The binder covers one face of the Smr domain-containing protein, mostly helical, where a tyrosine and greasy side chains sit among acids and amides, with the chain's two ends close by. The binder is an antibody Fv with heavy chain H and light chain L. Every structure and every binding effect described here is a computed prediction; nothing has been measured.

Target: MSSHILDLHGYRHHEVDLAVENFIYLNQEEMPLTIICGNSEKMLSLVRIVLDRSNAEYYDGEGYEYGQIKVHRLI
Starting binder: VH: EVQLQQSGAELVKPGASVKLSCKASGYTFTDKHMHWVKQRPGRGLEWIGRIYPKNGITKYNEKFKSKATLTVDKPSSTAYMQLSSLTSEDSAVYYCARDNRKNWSILDYWGQGTTLTVSS VL: QAVVTQESALTTSPGETVTLTCRSSTGAITTANYANWVQEKPDHLFTGLIGGTSNRLPGVPARFSGSLIGNKAALTITGAQTEDEAIYFCALLYNSLVVFGGGTKLTVL

The two are predicted to dock like this:
């Protein structure tokens, strides 16, 4: 597992909340971070819930990077 | 060379409050979270919470939210934990410990501990 | 809340390989829990050993290694030494909260 990348392929949605919150907490000094959600709008929405709760600044990946979320800082 | 120097032993009466200190040296105080941990004799460790000195943001174990208050003083590189409404259950050794998130370490360096005795 | 369980005591001999384990009541421990291992020696001398499941911290002897074995986190001491006699705690992250295991007292005879 990379300090900059969390790949959620193979995660069940009930595991996402814990994994994302732990990842951003422990890797916040390595921002920007990339969270790979795949082509799942449900997974993207679960990740955004955690990031919003954490007051994170993030952006959806565009075009070729669709299905990724880039986390730039915690506000 | 990283050091966490904790304040000396405390003997206090039930119902009182106490403020324990942890002075950090050997690193940039504002770059690392500071955690607080409770150890009762012959028992395991309980995580109390942490504070990020850069911005003062805290996270608490729910069990300790009404007991402990974590603060920092950036100019002196000192973290504090205030424990309120003391009972005999609060008699323990209390540690501060630093994280080192580069190695995904939650608690790499520890203070020497402060013994708190709550006795009537 | 999660309960993290460790063997209460283990005995080994100098030169032997010993493995300490850490189990979670909520299910399998994964890399997402960022398992840590901490050593306590007399008197209250605490030292971090392993972060993030398997990352040996600076200055920690190479005989210490961390891994996942089945559903558990594991600390393996390959070629135990008498100075390794200590209490070992695992710590896991649950939504950025830290939960300690109960600790394993390792005796080296």
């Amino acid at each position: 597992m990379s300090s900059h990348i969390l790949d959620l392929h193979g995660y069940r949605h009930h595991e996402v909340d814990l994994a994302v919150e732990n990842f951003i907490y422990l890797n916040q000094e390595e921002m920007p971070l990339t969270i790979i959600c795949g082509n799942s709008e449900k997974m993207l929405s679960l990740v955004r819930i955690v990031l919003d709760r954490s007051n994170a600044e993030y952006y959806d990946g565009e075009g070729y990077e669709y299905g990724q979320i880039k986390v730039h800082r915690l506000i | 060379e990283v050091q966490l120097q904790q304040s000396g032993a405390e003997l206090v009466k039930p119902g009182a409050s106490v403020k324990l200190s942890c002075k950090a040296s050997g690193y940039t105080f504002t770059d690392k979270h500071m955690h607080w941990v409770k150890q009762r004799p012959g028992r395991g460790l309980e995580w109390i919470g942490r504070i990020y000195p850069k911005n003062g943001i805290t996270k608490y174990n729910e069990k300790f939210k009404s007991k402990a208050t974590l603060t920092v003083d950036k100019p002196s590189s000192t973290a504090y934990m205030q424990l309120s409404s003391l009972t005999s259950e609060d008699s323990a050794v209390y540690y501060c410990a630093r994280d080192n998130r580069k190695n995904w370490s939650i608690l790499d360096y520890w203070g020497q501990g402060t013994t708190l005795t709550v006795s009537s | 809340q999660a309960v993290v369980t460790q063997e209460s005591a283990l005995t080994t001999s100098p030169g032997e390989t010993v493995t300490l384990t850490c189990r979670s009541s909520t299910g399998a421990i994964t890399t997402a829990n960022y398992a840590n291992w901490v050593q306590e020696k007399p008197d209250h001398l605490f030292t971090g050993l392993i972060g993030g499941t398997s990352n040996r911290l600076p200055g920690v002897p190479a005989r210490f290694s961390g891994s996942l074995i089945g559903n558990k986190a594991a600390l393996t001491i390959t070629g135990a030494q008498t100075e390794d006699e200590a209490i070992y705690f695992c710590a896991l992250l649950y939504n950025s909260l830290v939960v300690f295991g109960g600790g394993t007292k390792l005796t080296v005879l």

Numbers run sequentially along each chain. Binder residues carry H: or L:, and target residues are called "target". In the starting model, H:H33, H:H35, H:R50 and H:D99 gather around target Y25. H:W104 covers target M1, S2, S3 and L26, while H:R101 forms a salt bridge with target E29. On the light side, L:A32, L:L93, L:N95 and L:S96 bond to target N22 through their backbones. Each variant below is compared with the current lead, which at first is this starting binder.

Q: Two neighbors in the third light-chain loop change together, L:L93F and L:S96T. How does the variant compare?

A: It is favored by the calculation and becomes the current lead. L:L93 packs on target N22, Y25 and L26; L:F93 keeps its backbone bond to N22 but packs only on L26. L:T96 also keeps its backbone bond to N22, and adds packing on target E21 to that on Y25. The extra methyl of threonine may help there, but the pair cannot be separated.

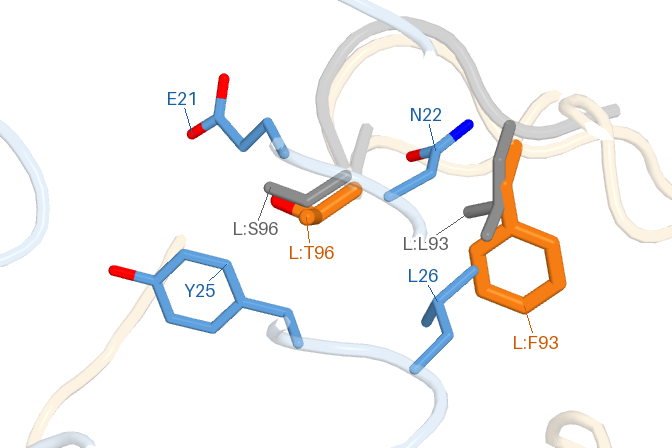
L:L93F and L:S96T near target E21, N22, Y25 and L26, with the old side chains gray, the new ones orange and the target's residues blue. These views use one predicted model apiece and draw its polar contacts as dashes; some don't hold up in repeat predictions, and the text doesn't count them.

Q: What if H:R101G, in the third heavy-chain loop, is combined with L:F93L?

A: Predicted affinity is higher, and this variant takes over as the current lead. H:R101 packs on target Y25, L26 and E29; H:G101 has no side chain and only grazes L26 and N27. L:L93 again packs on target N22 and Y25, and H:H35 regains a hydrogen bond to Y25. Losing a charged residue beside an acid would not suggest a gain, and the contacts don't settle which mutation brings it.

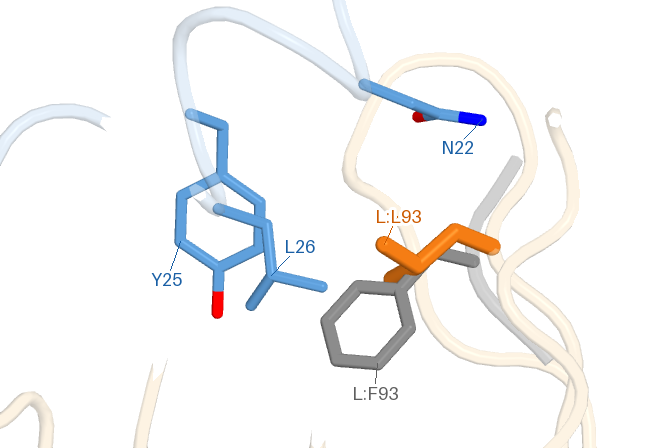
L:F93L near target N22, Y25 and L26.

Q: Now two polar light-chain residues are trimmed, L:Y34F in the first loop and L:N95S in the third. What follows?

A: A large predicted loss, so the lead stands. L:Y34 packs on target N22, F23 and L26 and bonds to N27; phenylalanine keeps the packing but has no hydroxyl for that bond. L:N95 bonds to target D17 and E21, and L:S95 retains only the bond to E21. H:W104 also loses its contacts with L26 and N27. Lost polar contacts probably contribute, with the shares unknown.

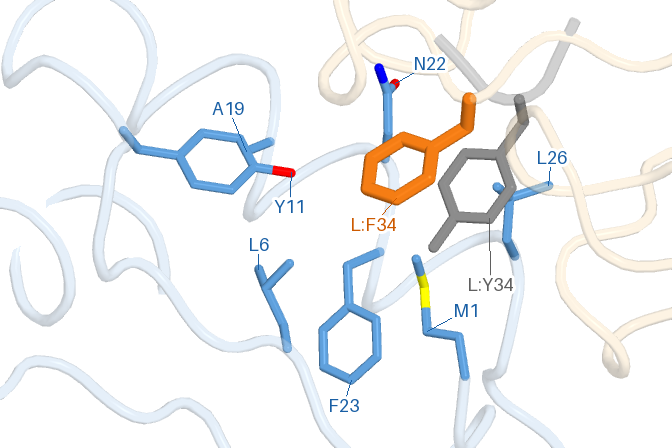
L:Y34F near target M1, L6, Y11, A19, N22, F23 and L26.

Q: Suppose the same first-loop tyrosine is removed altogether while the third loop gains bulk: L:Y34G with L:L93W?

A: This variant is strongly disfavored by the calculation and is dropped. L:G34 merely grazes target L26, where tyrosine packed on three residues and bonded to N27. L:W93 keeps the backbone bond to N22 and packs on Y25 and L26. H:W104 loses touch with target M1, S2 and N27. The likeliest reason is that glycine leaves a gap the tryptophan does not fill.

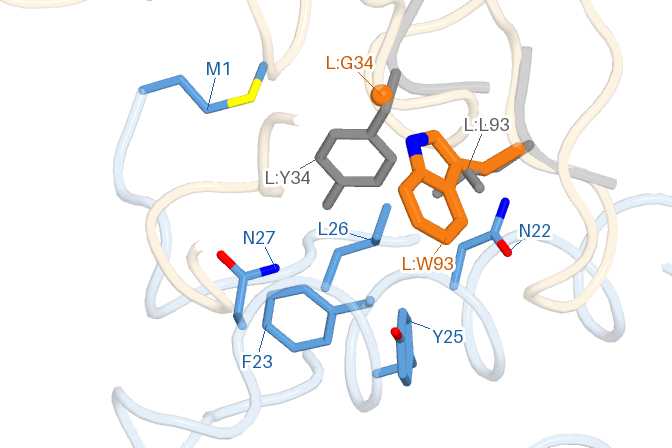
L:Y34G and L:L93W near target M1, N22, F23, Y25, L26 and N27.

Q: In the third heavy-chain loop, H:G101L and H:W104I are made together. Does extra grease at one site offset a smaller side chain at the other?

A: No, the predicted loss is large and the lead is unchanged. H:L101 gains packing on target Y25, Q28 and E29. H:I104, however, holds no steady contact, whereas H:W104 covers target M1, S2, S3 and L26 and bonds to N27. Isoleucine has neither the aromatic surface nor the polar group of tryptophan, which may explain much of the drop.

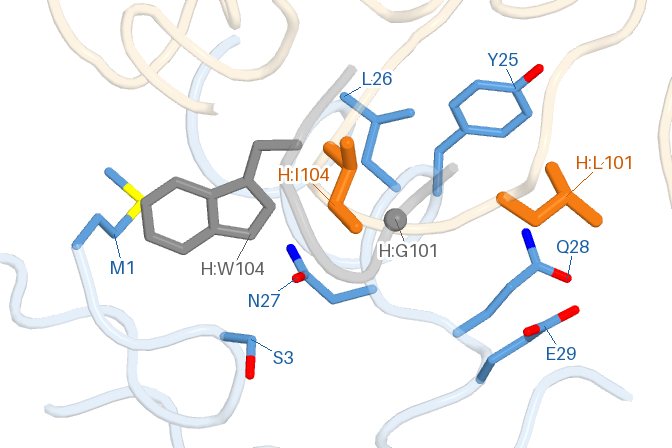
H:G101L and H:W104I near target M1, S3, Y25, L26, N27, Q28 and E29.

Q: What do L:L93Q and L:N95D do as a pair in the third light-chain loop?

A: Predicted affinity is much lower, and the variant is not kept. In the lead, L:L93 packs on target N22 and Y25, and L:N95 bonds to D17 and E21. The model of the variant is too uncertain to show what replaces these contacts. One plausible factor is charge, since aspartate would bring a negative group toward two target acids.

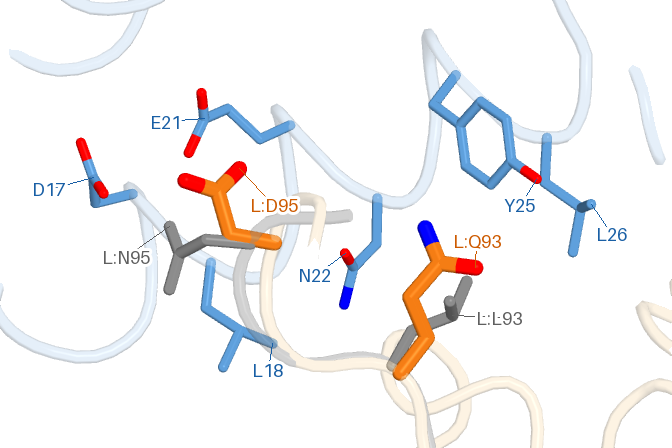
L:L93Q and L:N95D near target D17, L18, E21, N22, Y25 and L26, with the variant laid onto the earlier design's pose.

Q: And H:R50K, in the second heavy-chain loop, alongside H:G101L?

A: The calculation disfavors it by a wide margin; the lead remains. H:K50 still packs on target Y25, as arginine did, and H:L101 packs on Y25, Q28 and E29. Contacts are, if anything, more numerous, so they do not explain the loss. Leucine's greasy side chain beside the charged E29 is one possible cost.

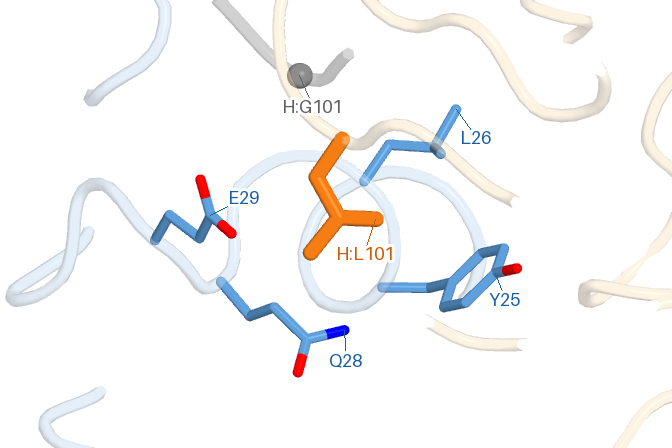
H:G101L near target Y25, L26, Q28 and E29.

Q: How does the lead respond to H:H33F in the first heavy-chain loop together with L:L93I?

A: With a large predicted loss, so neither mutation is carried forward. The whole binder shifts on the target. H:H33 packs on target Y25, but H:F33 lands on I75 instead, and L:I93 loses every steady contact, including the backbone bond to N22. Two greasy substitutions do not hold the original placement, though which one disturbs it is unclear.

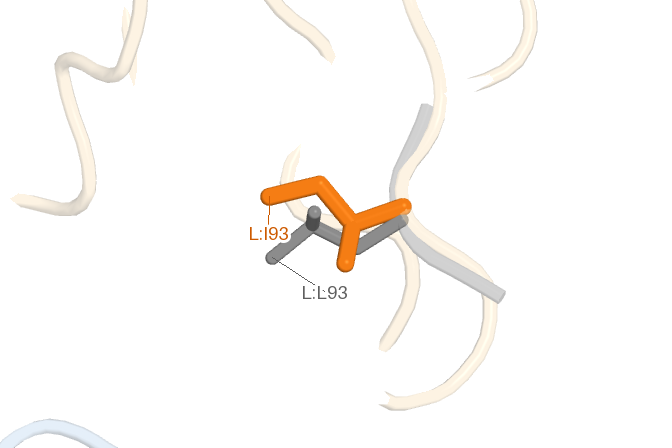
L:L93I with the old binder laid onto the new pose, where no target residue is close enough to be drawn.

Q: What happens with L:Y34L in the first light-chain loop and L:Y94K in the third?

A: Predicted affinity falls far below that of the lead, which stays. L:Y34 packs on target N22, F23 and L26 and bonds to N27, while L:Y94 packs on L18. The variant's placement is not modelled reliably, so its new contacts cannot be read. Both mutations remove an aromatic ring, a plausible but unproven cause.

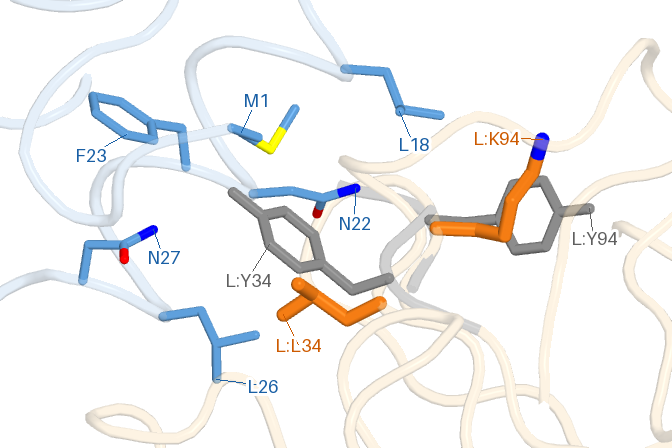
L:Y34L and L:Y94K near target M1, L18, N22, F23, L26 and N27, with the variant laid onto the earlier design's pose.

Q: H:Y52F, in the second heavy-chain loop, is paired with L:N95D. Where does that leave the design?

A: Behind the lead, with a plain predicted loss rather than a drastic one. H:Y52 bonds to target E29; phenylalanine has no hydroxyl to do so and only brushes Q28. L:D95 gives up asparagine's bonds to D17, E21 and N22 and sits near E21 with the same negative charge. Both changes look unfavorable, and the result does not divide the blame.

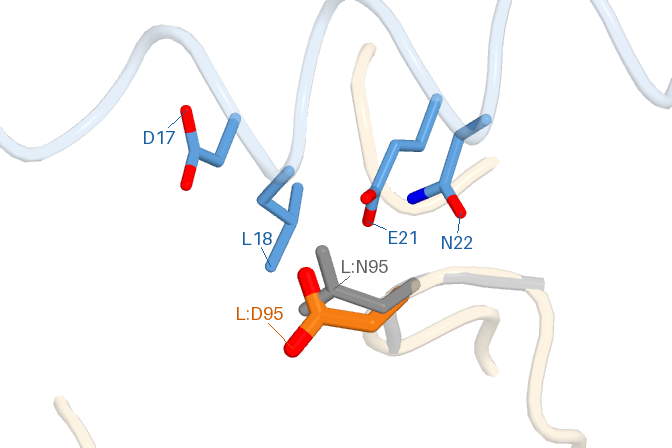
L:N95D near target D17, L18, E21 and N22.

Q: Can two polar ring residues in the first loops become greasier, as H:H33I and L:Y34F?

A: Not according to the calculation, which strongly disfavors the variant; the lead holds. H:H33 loses its packing on target Y25, and L:F34 loses all steady contact, although phenylalanine at this position kept its packing in an earlier variant. The binder is therefore no longer seated as before, and the contacts alone do not say why.

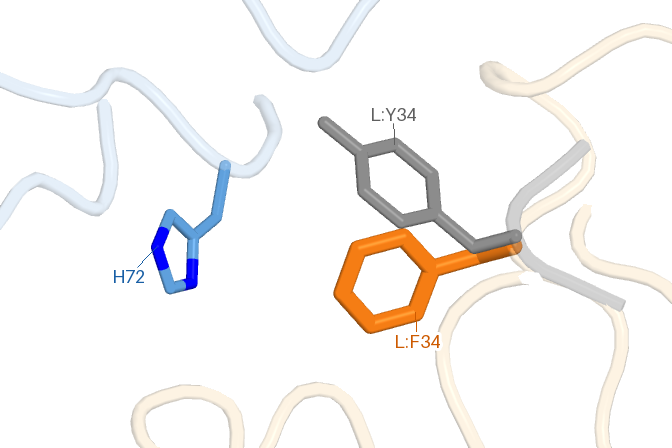
L:Y34F near target H72, with the old binder laid onto the new pose.

Q: What of H:S105H, late in the third heavy-chain loop, with L:Y34D?

A: A large predicted loss again, and the variant is set aside. H:S105 only grazes target L26, so it has little to lose, while L:Y34 has broad packing and a bond to N27. No trustworthy placement emerges for the variant. Putting a charged aspartate where a ring rests on target F23 and L26 is a reasonable suspect.

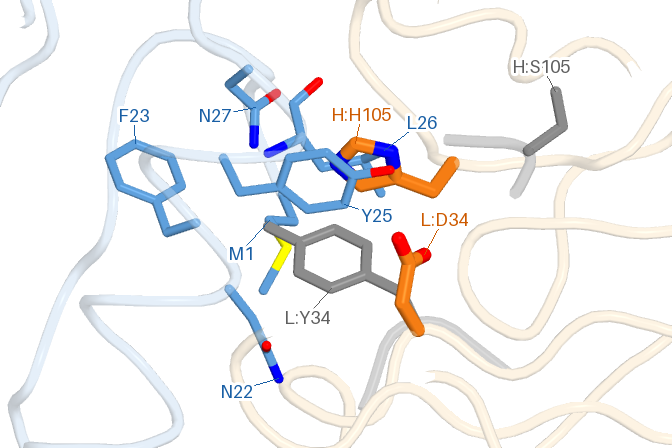
H:S105H and L:Y34D near target M1, N22, F23, Y25, L26 and N27, with the variant laid onto the earlier design's pose.

Q: H:G101S and L:T96S each put a serine in a third loop. Is the pair an improvement?

A: Yes, there is a predicted gain, and this variant becomes the current lead. H:S101 bonds to target E29 and E30, where glycine had no side chain to offer. L:S96 keeps its backbone bond to N22 and its packing on Y25 but leaves E21. H:D31 and H:K32 now pack on E29, and H:H33 bonds to Q28, though L:Y34 loses its bond to N27. Serine's small hydroxyl probably suits the acidic edge.

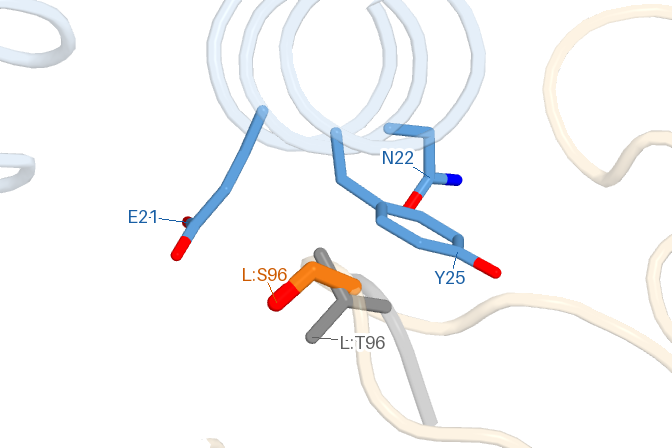
L:T96S near target E21, N22 and Y25.

Q: Starting from that lead, what do L:N33Y and L:L93T do?

A: They bring a large predicted loss, and the lead is kept. L:Y33 gains packing on target L18, which asparagine only grazed. L:T93 keeps its backbone bond to N22 and its packing on N22 and L26 but loses Y25. H:S101 also gives up its bond to E30. Threonine's smaller, more polar side chain may fit the greasy spot less well.

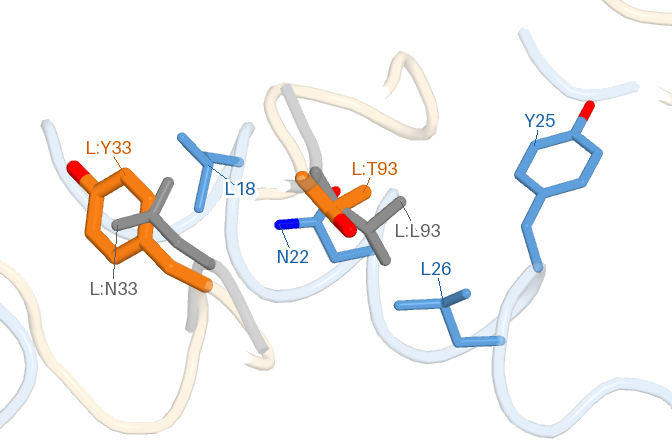
L:N33Y and L:L93T near target L18, N22, Y25 and L26.

Q: And H:D31T in the first heavy-chain loop, with L:L93F?

A: The variant is strongly disfavored by the calculation and goes no further. H:D31 sits near target E29 despite their like charges, so removing its charge might seem helpful, yet H:T31 only skims E29. H:K32 loses its packing on E29, and H:H33 its contacts with Q28. L:F93 still packs on Y25 and L26. The lost first-loop contacts are a likely factor, not a proven one.

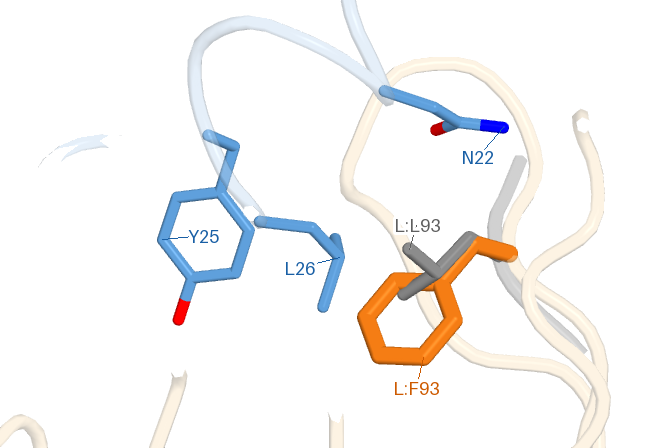
L:L93F near target N22, Y25 and L26.

Q: Which design finishes as the overall best?

A: It is the lead that carries H:S101 and L:S96, with predicted affinity far higher than the starting binder's. Because L:93 and L:96 have both returned to their original residues, the only net change is H:R101S, so that large predicted gain belongs to this one mutation. In the final model H:S101 bonds to target E29 and E30, while H:K32 and H:K102 form salt bridges with E29 and E30 respectively.

Final binder: VH: EVQLQQSGAELVKPGASVKLSCKASGYTFTDKHMHWVKQRPGRGLEWIGRIYPKNGITKYNEKFKSKATLTVDKPSSTAYMQLSSLTSEDSAVYYCARDNSKNWSILDYWGQGTTLTVSS VL: QAVVTQESALTTSPGETVTLTCRSSTGAITTANYANWVQEKPDHLFTGLIGGTSNRLPGVPARFSGSLIGNKAALTITGAQTEDEAIYFCALLYNSLVVFGGGTKLTVL

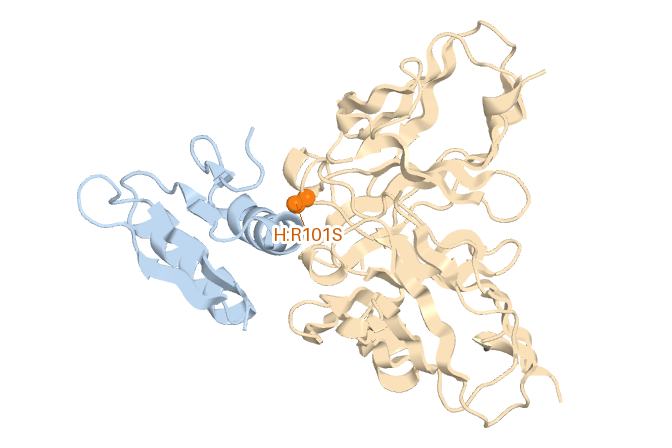
The whole final complex, with the target pale blue, the binder pale orange and the side chains that differ from the start shown as orange spheres.

Q: What, then, does this target want from a binder?

A: The predictions favor a small polar side chain at H:101 facing target E29 and E30, with lysines at H:32 and H:102 supplying positive charge. Serine does best there, glycine is accepted, and leucine appears only in variants with large losses. Around target Y25 they favor the polar group of H:H33, H:H35, H:R50 and H:D99; greasy replacements at H:33 appear only in losing pairs. H:W104 offers a broad aromatic surface to target M1, S3 and L26, and its one replacement, isoleucine, fares badly in company.

On the light chain, tyrosine at L:34 is the safest choice: every substitute tried comes with a large loss, always beside another mutation. Its bond to N27 is not essential, since the final model lacks it. L:93 favors leucine, with phenylalanine accepted in one pairing but not in another. L:96 takes serine or threonine. L:95 favors asparagine, and an acid there, close to target D17 and E21, is best avoided. Most of these lessons rest on paired mutations, so they are guides to what the calculation prefers, not proof of what binds.